Scientist: The target is a DUF4406 domain-containing protein. Our antibody Fv is modelled against a site spanning helices, strands and the C-terminal loop.

The target sequence is: MNRIYIAGPMSGVPGLNYPEFNSVAKGLRELGYHVENPAENTPPTCGSWEGYMRLAVAQLVTCDEIHMLRGWRQSRGALVEHRLAVDLGLLVSGAPA

The starting Fv is: VH: QVQLVQSGAEVKKPGASVKVSCKAFGYTFTDSVIHWVRQAPGQGLEWVGWINPYNGNPRYAQKFQGRVTMTRDTSISTAYMELSRLRSDDTAVYYCARNRLTESEKFDSWGQGTMVTVSS VL: DIQMTQSPSSVSASVGDRVTIACQASQYYKGEANWYQQRPGKAPQLLIYADDNLQSGVPSRFSGSGSGTDFTLTINSLQPEDFATYYCQQMFVHRATFGGGTKLEIK

Folding the sequences together gives this model.
């Protein structure tokens, strides 16, 4: 079973973009993926951007694929995740720009 | 210039197998997913499946599970689709198509097509 | 699985006309669709990707739009070479689903 990470903008989006993350996660699970969905994570105790990124990186490195949500190029976190996924050879899917 | 060149037309009897090849030119073969799409005479496009060129793992449309095998040979930049236990309704043109791994999900290049005719 | 419902199945039009082709996904996976043109006897060719991006070399008379599960392709000022069959497509994690096609015929 392939593991897939969902990346995309959260801060500055209504509802932290959770509806989009969760809708995509539902579709991926219906296709048989094991989904790492950041919208389902418990916030890190530190609350910092670095804390969220450490959690994200830990999830991402266990994955075979990364799925990019619309608007991801405007997200500092998603840009980092995308670059790392490409360097690790993960299969990339999702929105172009 | 990107080009996908497919093997020639095939005529088969029901129950046989066919293996179609798709040779890639003009790009690094492992940088793109290769999909297979078929089109029966007078009909629309039907997705058959894809192969991950990096690790050789395929995914198939549910309809073709158990009858299709997709492989690749990175040393000659060639993808293959083998369809077994052929029936008359497998008569179609079979296309390979490219989707670049680092870009939008789209088929930006297509092979010329391979006609497979299944007749008794 | 996503199903893509494309309408109309055929349309007759004259050179210079404006034509709009619609496509609807059966459920939301993403809000984007691609469009392909297939001339008789030829492989399909990409026209538009991710709703509104023209593929390199495609004339500006082609445009696309979409949101949610509803997508459109518009051809402004039809030319003789535009008489072909058009397919919408959605891809989600490299799985593809095509609409049934729209045959555009000369009136």
């Amino acid at each position: 079973m392939n593991r897939i990470y969902i990346a995309g903008p959260m801060s500055g989006v209504p509802g932290l973009n959770y509806p989009e993350f969760n809708s995509v996660a539902k579709g991926l699970r219906e296709l048989g993926y094991h989904v790492e969905n950041p919208a389902e994570n418990t916030p890190p105790t530190c609350g910092s951007w670095e804390g969220y990124m450490r959690l994200a990186v830990a999830q991402l490195v266990t994955c075979d694929e990364i799925h990019m949500l619309r608007g991801w190029r405007q997200s500092r976190g998603a840009l980092v995740e995308h670059r790392l996924a490409v360097d690790l050879g993960l299969l990339v899917s999702g929105a172009p720009a | 210039q990107v080009q996908l060149v497919q093997s020639g037309a095939e005529v088969k009897k029901p129950g046989a197998s066919v293996k179609v090849s798709c040779k890639a030119f003009g790009y690094t073969f492992t940088d793109s997913v290769i999909h297979w799409v078929r089109q029966a005479p007078g009909q629309g496009l039907e997705w058959v499946g894809w192969i991950n060129p990096y690790n050789g793992n395929p995914r198939y449309a549910q309809k073709f599970q158990g009858r299709v095998t997709m492989t690749r040979d990175t040393s000659i930049s060639t993808a293959y689709m083998e369809l077994s236990r052929l029936r008359s309704d497998d008569t179609a043109v079979y296309y390979c198509a490219r989707n670049r791994l680092t870009e939008s999900e789209k088929f930006d290049s297509w092979g010329q097509g391979t006609m497979v005719t299944v007749s008794s | 699985d996503i199903q893509m419902t494309q309408s109309p199945s055929s349309v007759s039009a004259s050179v210079g006309d404006r034509v709009t082709i619609a496509c609807q996904a059966s459920q939301y996976y993403k809000g984007e669709a691609n469009w392909y043109q297939q001339r008789p006897g030829k492989a399909p060719q990409l026209l538009i990707y991710a709703d509104d991006n023209l593929q390199s070399g495609v004339p500006s008379r082609f445009s696309g739009s979409g949101s949610g599960t509803d997508f459109t392709l518009t051809i402004n000022s039809l030319q003789p070479e535009d008489f072909a069959t058009y397919y919408c497509q959605q891809m989600f994690v490299h799985r593809a689903t095509f609409g049934g096609g729209t045959k555009l015929e000369i009136k």

Colleague: All structures and binding outcomes here come from computation, not measurement. H: and L: mark the heavy and light chains, each numbered sequentially, and unprefixed residues are the target's. Each candidate is built on, and compared with, the current lead.

Scientist: Could L:H94E with L:R95K weaken the interaction?

Colleague: Yes, it likely weakens it greatly. In CDR-L3, L:His94 rests on Leu91 and hydrogen-bonds to the Val92 backbone, while L:Arg95 lies against Leu31. The candidate cannot be placed reliably. A carboxylate may suit that greasy spot poorly, but either edit could be responsible.

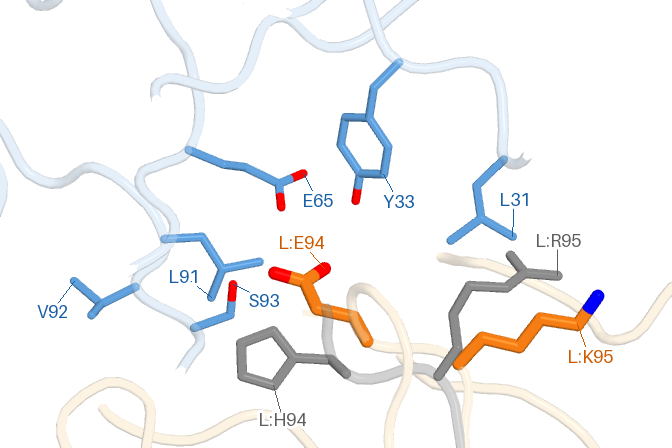
L:H94E and L:R95K overlaid on the earlier pose near Leu31, Leu91 and Val92, with old side chains gray, new ones orange and target residues blue. Dashes in these pictures mark polar contacts in a single prediction; the discussion ignores those that don't recur across predictions.

Scientist: Does H:N52F with L:F92H give better affinity than the current lead has?

Colleague: No, far poorer predicted affinity, with no dependable pose. H:Asn52 only grazes Leu91, but L:Phe92 nestles among Val24, Gly27, Leu28, Leu31 and His67. Polar histidine plausibly fits that mostly hydrophobic patch badly.

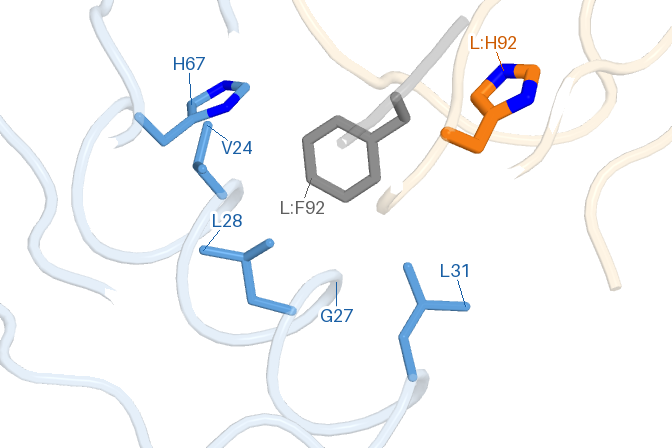
L:F92H overlaid on the earlier pose, among Val24, Leu28, Leu31 and His67.

Scientist: Would H:R59Y with L:G31Q be a gain or a loss?

Colleague: Neither, by prediction, so the lead stays. H:Arg59 loses its hydrogen bond to Tyr33 and salt bridge to Glu65, and L:Gly31 its backbone bond to Arg70. Neither replacement makes lasting contact, though a new salt bridge from L:Lys30 to Glu20 may compensate.

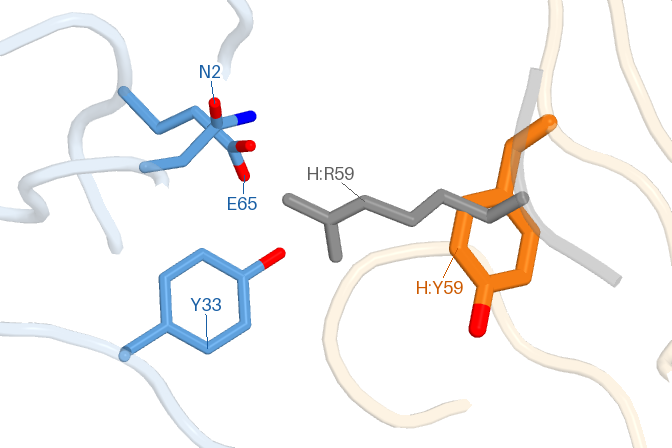
H:R59Y beside Tyr33 and Glu65.

Scientist: Characterise the effect of L:E32Y with L:V93A.

Colleague: Strongly favourable: predicted binding improves, and this becomes the current lead. L:Tyr32 gives up glutamate's salt bridge to Arg70 but still lies against it, and reaches Gly94, Ala95 and Pro96. L:Ala93 keeps Tyr33 and lets go of Leu28. The ring's wider coverage probably helps, though the edits aren't tested separately.

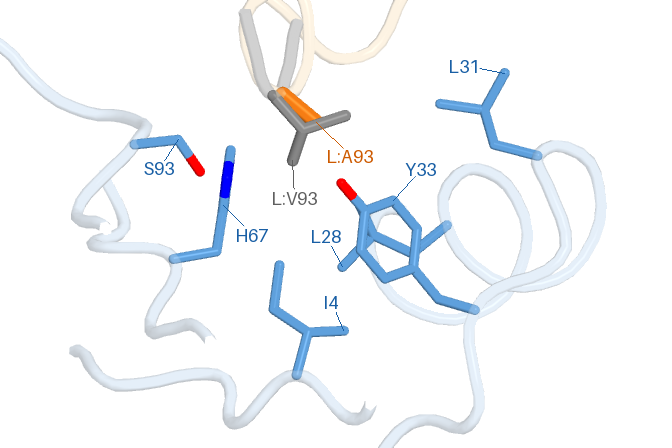
L:V93A near Leu28 and Tyr33.

Scientist: Tell me whether H:S104I with L:H94Y leaves binding better or worse.

Colleague: Worse, as modelled. H:Ile104 touches Pro96 as serine did, and L:Tyr94 keeps the backbone bond while spreading across Leu91, Val92 and Ser93. These contacts don't explain the loss.

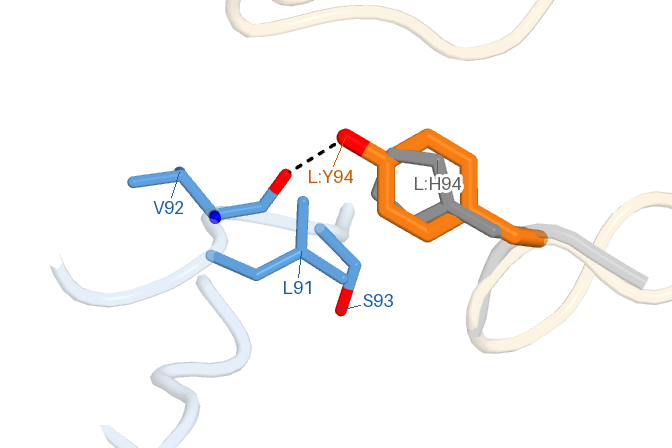
L:H94Y alongside Leu91, Val92 and Ser93.

Scientist: Could H:L101F with H:S104F weaken the interaction?

Colleague: Yes, it likely does. In CDR-H3, H:Phe101 stays on Leu91 and adds a backbone bond to Val92, while H:Phe104 extends from Pro96 to Gly94 and Ala95. The bulk may carry a cost the contacts don't reveal.

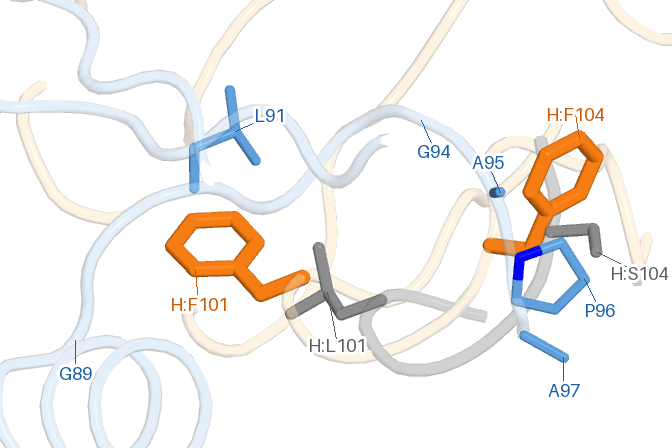
H:L101F and H:S104F near Leu91, Gly94, Ala95 and Pro96.

Scientist: Does H:T102V with H:E105M improve affinity?

Colleague: No, poorer affinity is expected. H:Val102 reaches Val86, where threonine had no stable contact. But H:Glu105 lay on Ser93 and hydrogen-bonded to the Gly94 backbone, whereas methionine merely touches Gly94. Losing that bond, along with the H:Arg59 salt bridge, may outweigh the new packing.

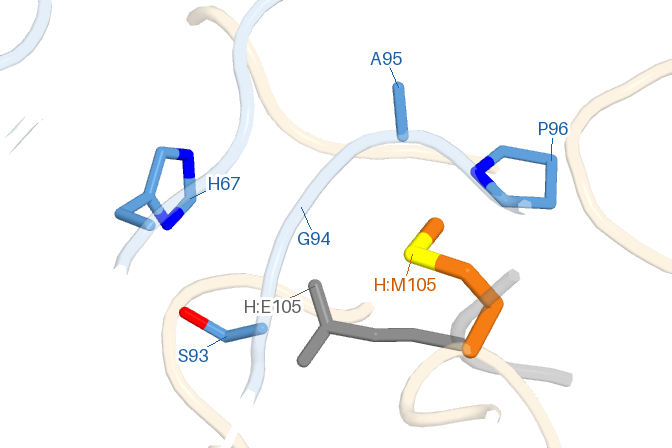
H:E105M beside Ser93 and Gly94.

Scientist: Would H:P58T with H:T102Y be a gain or a loss?

Colleague: A predicted gain, and both edits carry forward. H:Tyr102 settles against Val86 and Val92, hydrophobic surface that threonine left unused. That is the likelier cause, since neither H:Pro58 nor its replacement engages the target, but an indirect effect remains possible.

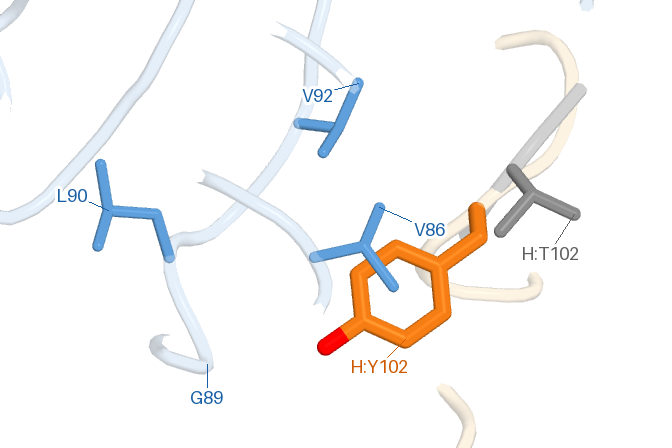
H:T102Y with Val86 and Val92.

Scientist: How would you characterise L:F92T with L:A93Q?

Colleague: Very unfavourable: modelled binding suffers, and no trustworthy pose emerges. Threonine is probably too small to cover phenylalanine's hydrophobic patch, and glutamine may crowd Tyr33, where alanine sat.

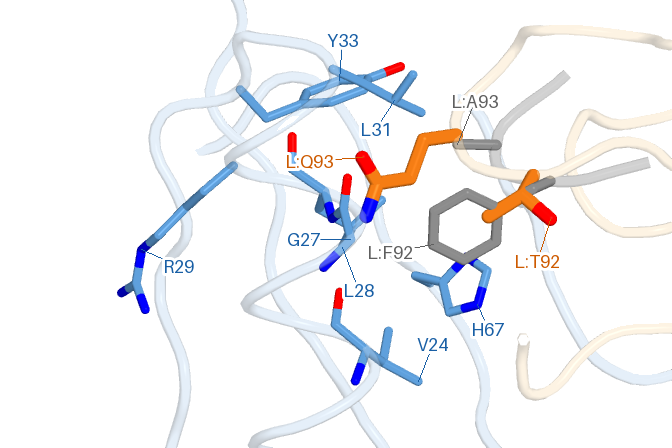
L:F92T and L:A93Q overlaid on the earlier pose, near Val24, Leu28, Leu31 and Tyr33.

Scientist: Is binding better or worse with H:Y102V and H:E105T?

Colleague: Far worse, by prediction. H:Val102 keeps Val86 but loses Val92. H:Thr105 touches Pro96 instead of Ser93 and lacks the Gly94 bond. Both shorter side chains seem to lack the necessary reach.

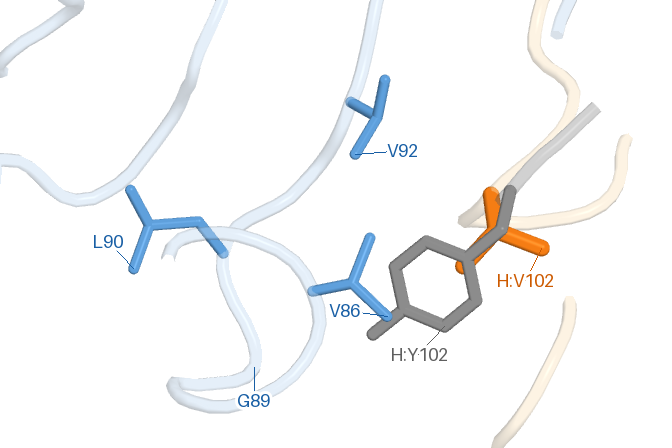
H:Y102V with Val86 and Val92.

Scientist: Could L:Y28W with L:Y32W weaken the interaction?

Colleague: Unlikely; it should stay similar, so the lead stands. L:Trp28 loses tyrosine's packing and hydrogen bond with Lys26. L:Trp32 keeps the same neighbours and adds a bond to the Gly94 backbone. The effects may cancel.

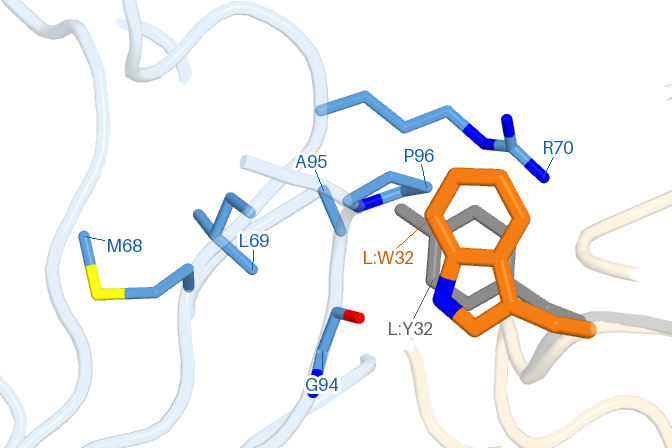
L:Y32W near Arg70, Gly94, Ala95 and Pro96.

Scientist: Does H:E103K with L:H94L give better affinity?

Colleague: No, computed affinity is about equal, and neither edit is kept. H:Glu103 and its replacement both lack lasting contact. L:Leu94 holds Leu91 but drops Ser93 and the Val92 bond, suggesting that bond is dispensable.

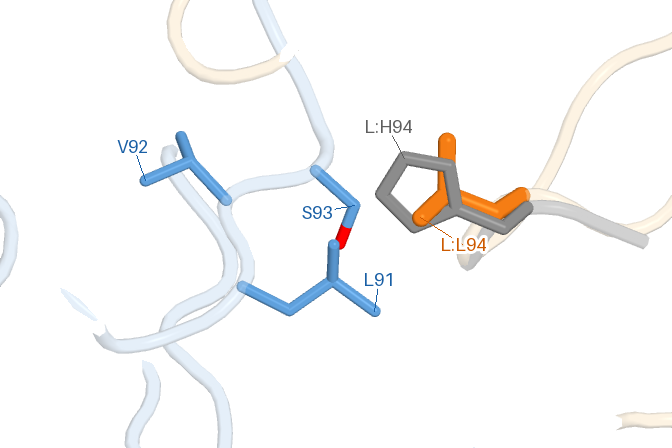
L:H94L alongside Leu91, Val92 and Ser93.

Scientist: Would H:Y102S with L:F92Y be a gain or a loss?

Colleague: A large predicted loss, despite new backbone bonds elsewhere. H:Ser102 retains only Val86, and L:Tyr92 only Leu28 and Leu31. The added hydroxyl may stop that ring seating fully, though losing the heavy-chain ring could matter as much.

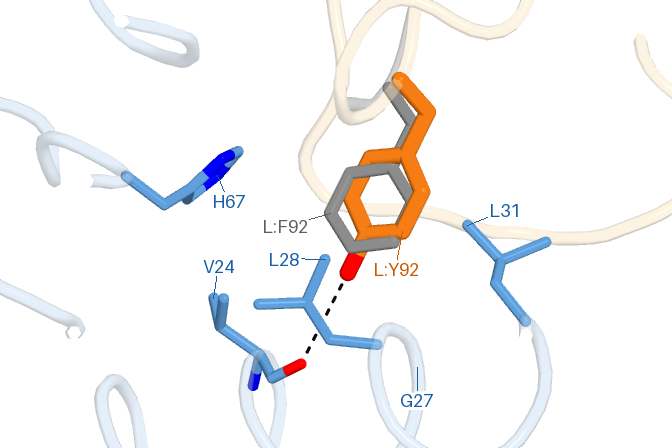
L:F92Y among Val24, Gly27, Leu28, Leu31 and His67.

Scientist: Characterise the effect of H:S32A with L:K30G.

Colleague: Favourable: binding is predicted to improve, making this the current lead. L:Lys30 touched Val24 and formed a salt bridge with Glu20. Glycine instead bonds to Arg70 through its backbone, while L:Tyr28 picks up Glu20 and Ser23. Glycine's flexibility may let CDR-L1 resettle. H:Ala32, like serine, makes no steady contact but could contribute indirectly.

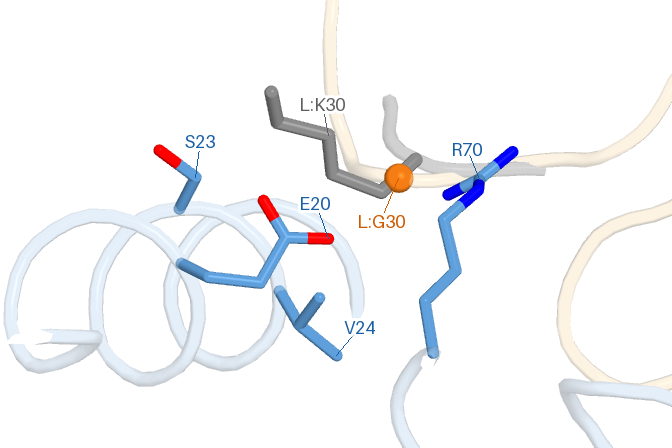
L:K30G near Glu20, Ser23, Val24 and Arg70.

Scientist: Tell me whether H:L101V with L:Y32W leaves binding better or worse.

Colleague: Neither; modelled binding looks about equal, so the lead stays. H:Val101 sits against Leu91, which leucine only brushed. L:Trp32 adds Pro96 but loses tyrosine's bond to the Ala95 backbone, and H:Arg59 swaps its salt bridge for a bond to the Leu31 backbone. These look like even trades.

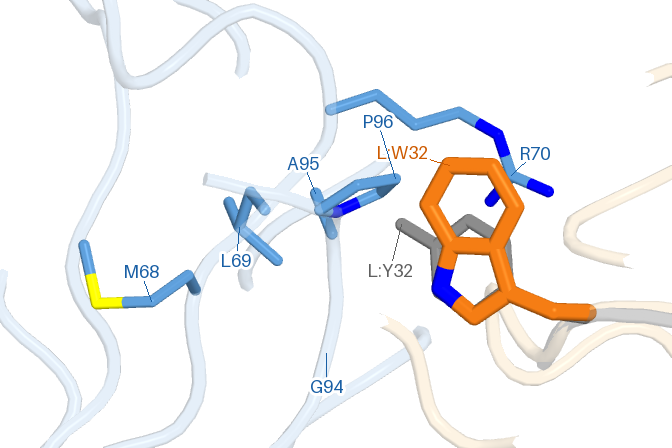
L:Y32W beside Arg70, Gly94, Ala95 and Pro96.

Scientist: Which design ranks best overall?

Colleague: The one carrying H:S32A, H:P58T, H:T102Y, L:K30G, L:E32Y and L:V93A. It is predicted to bind far better than the start, with a confidently modelled interface.

Its sequence is: VH: QVQLVQSGAEVKKPGASVKVSCKAFGYTFTDAVIHWVRQAPGQGLEWVGWINPYNGNTRYAQKFQGRVTMTRDTSISTAYMELSRLRSDDTAVYYCARNRLYESEKFDSWGQGTMVTVSS VL: DIQMTQSPSSVSASVGDRVTIACQASQYYGGYANWYQQRPGKAPQLLIYADDNLQSGVPSRFSGSGSGTDFTLTINSLQPEDFATYYCQQMFAHRATFGGGTKLEIK

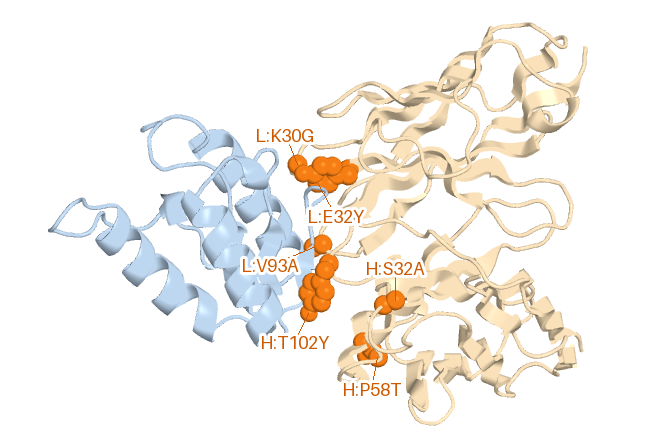
The whole final complex, with the target pale blue, the binder pale orange and side chains that differ from the start as orange spheres.

Scientist: What does this target want from a binder?

Colleague: The predictions favour three aromatic anchors: L:Phe92 on the hydrophobic patch around Leu28, H:Tyr102 on Val86 and Val92, and L:Tyr32, or tryptophan there, against Arg70 and the C-terminal loop. Around them, they favour H:Glu105 bonding to the Gly94 backbone, a small L:Ala93 and a flexible L:Gly30.

Because the edits come in pairs, single-position lessons remain inferences. Still, the predictions argue against smaller or more polar replacements for L:Phe92, shrinking H:Tyr102, replacing H:Glu105, enlarging H:Ser104 or making L:His94 acidic. Extra contacts alone don't ensure better predicted binding, and a salt bridge can be worth trading away.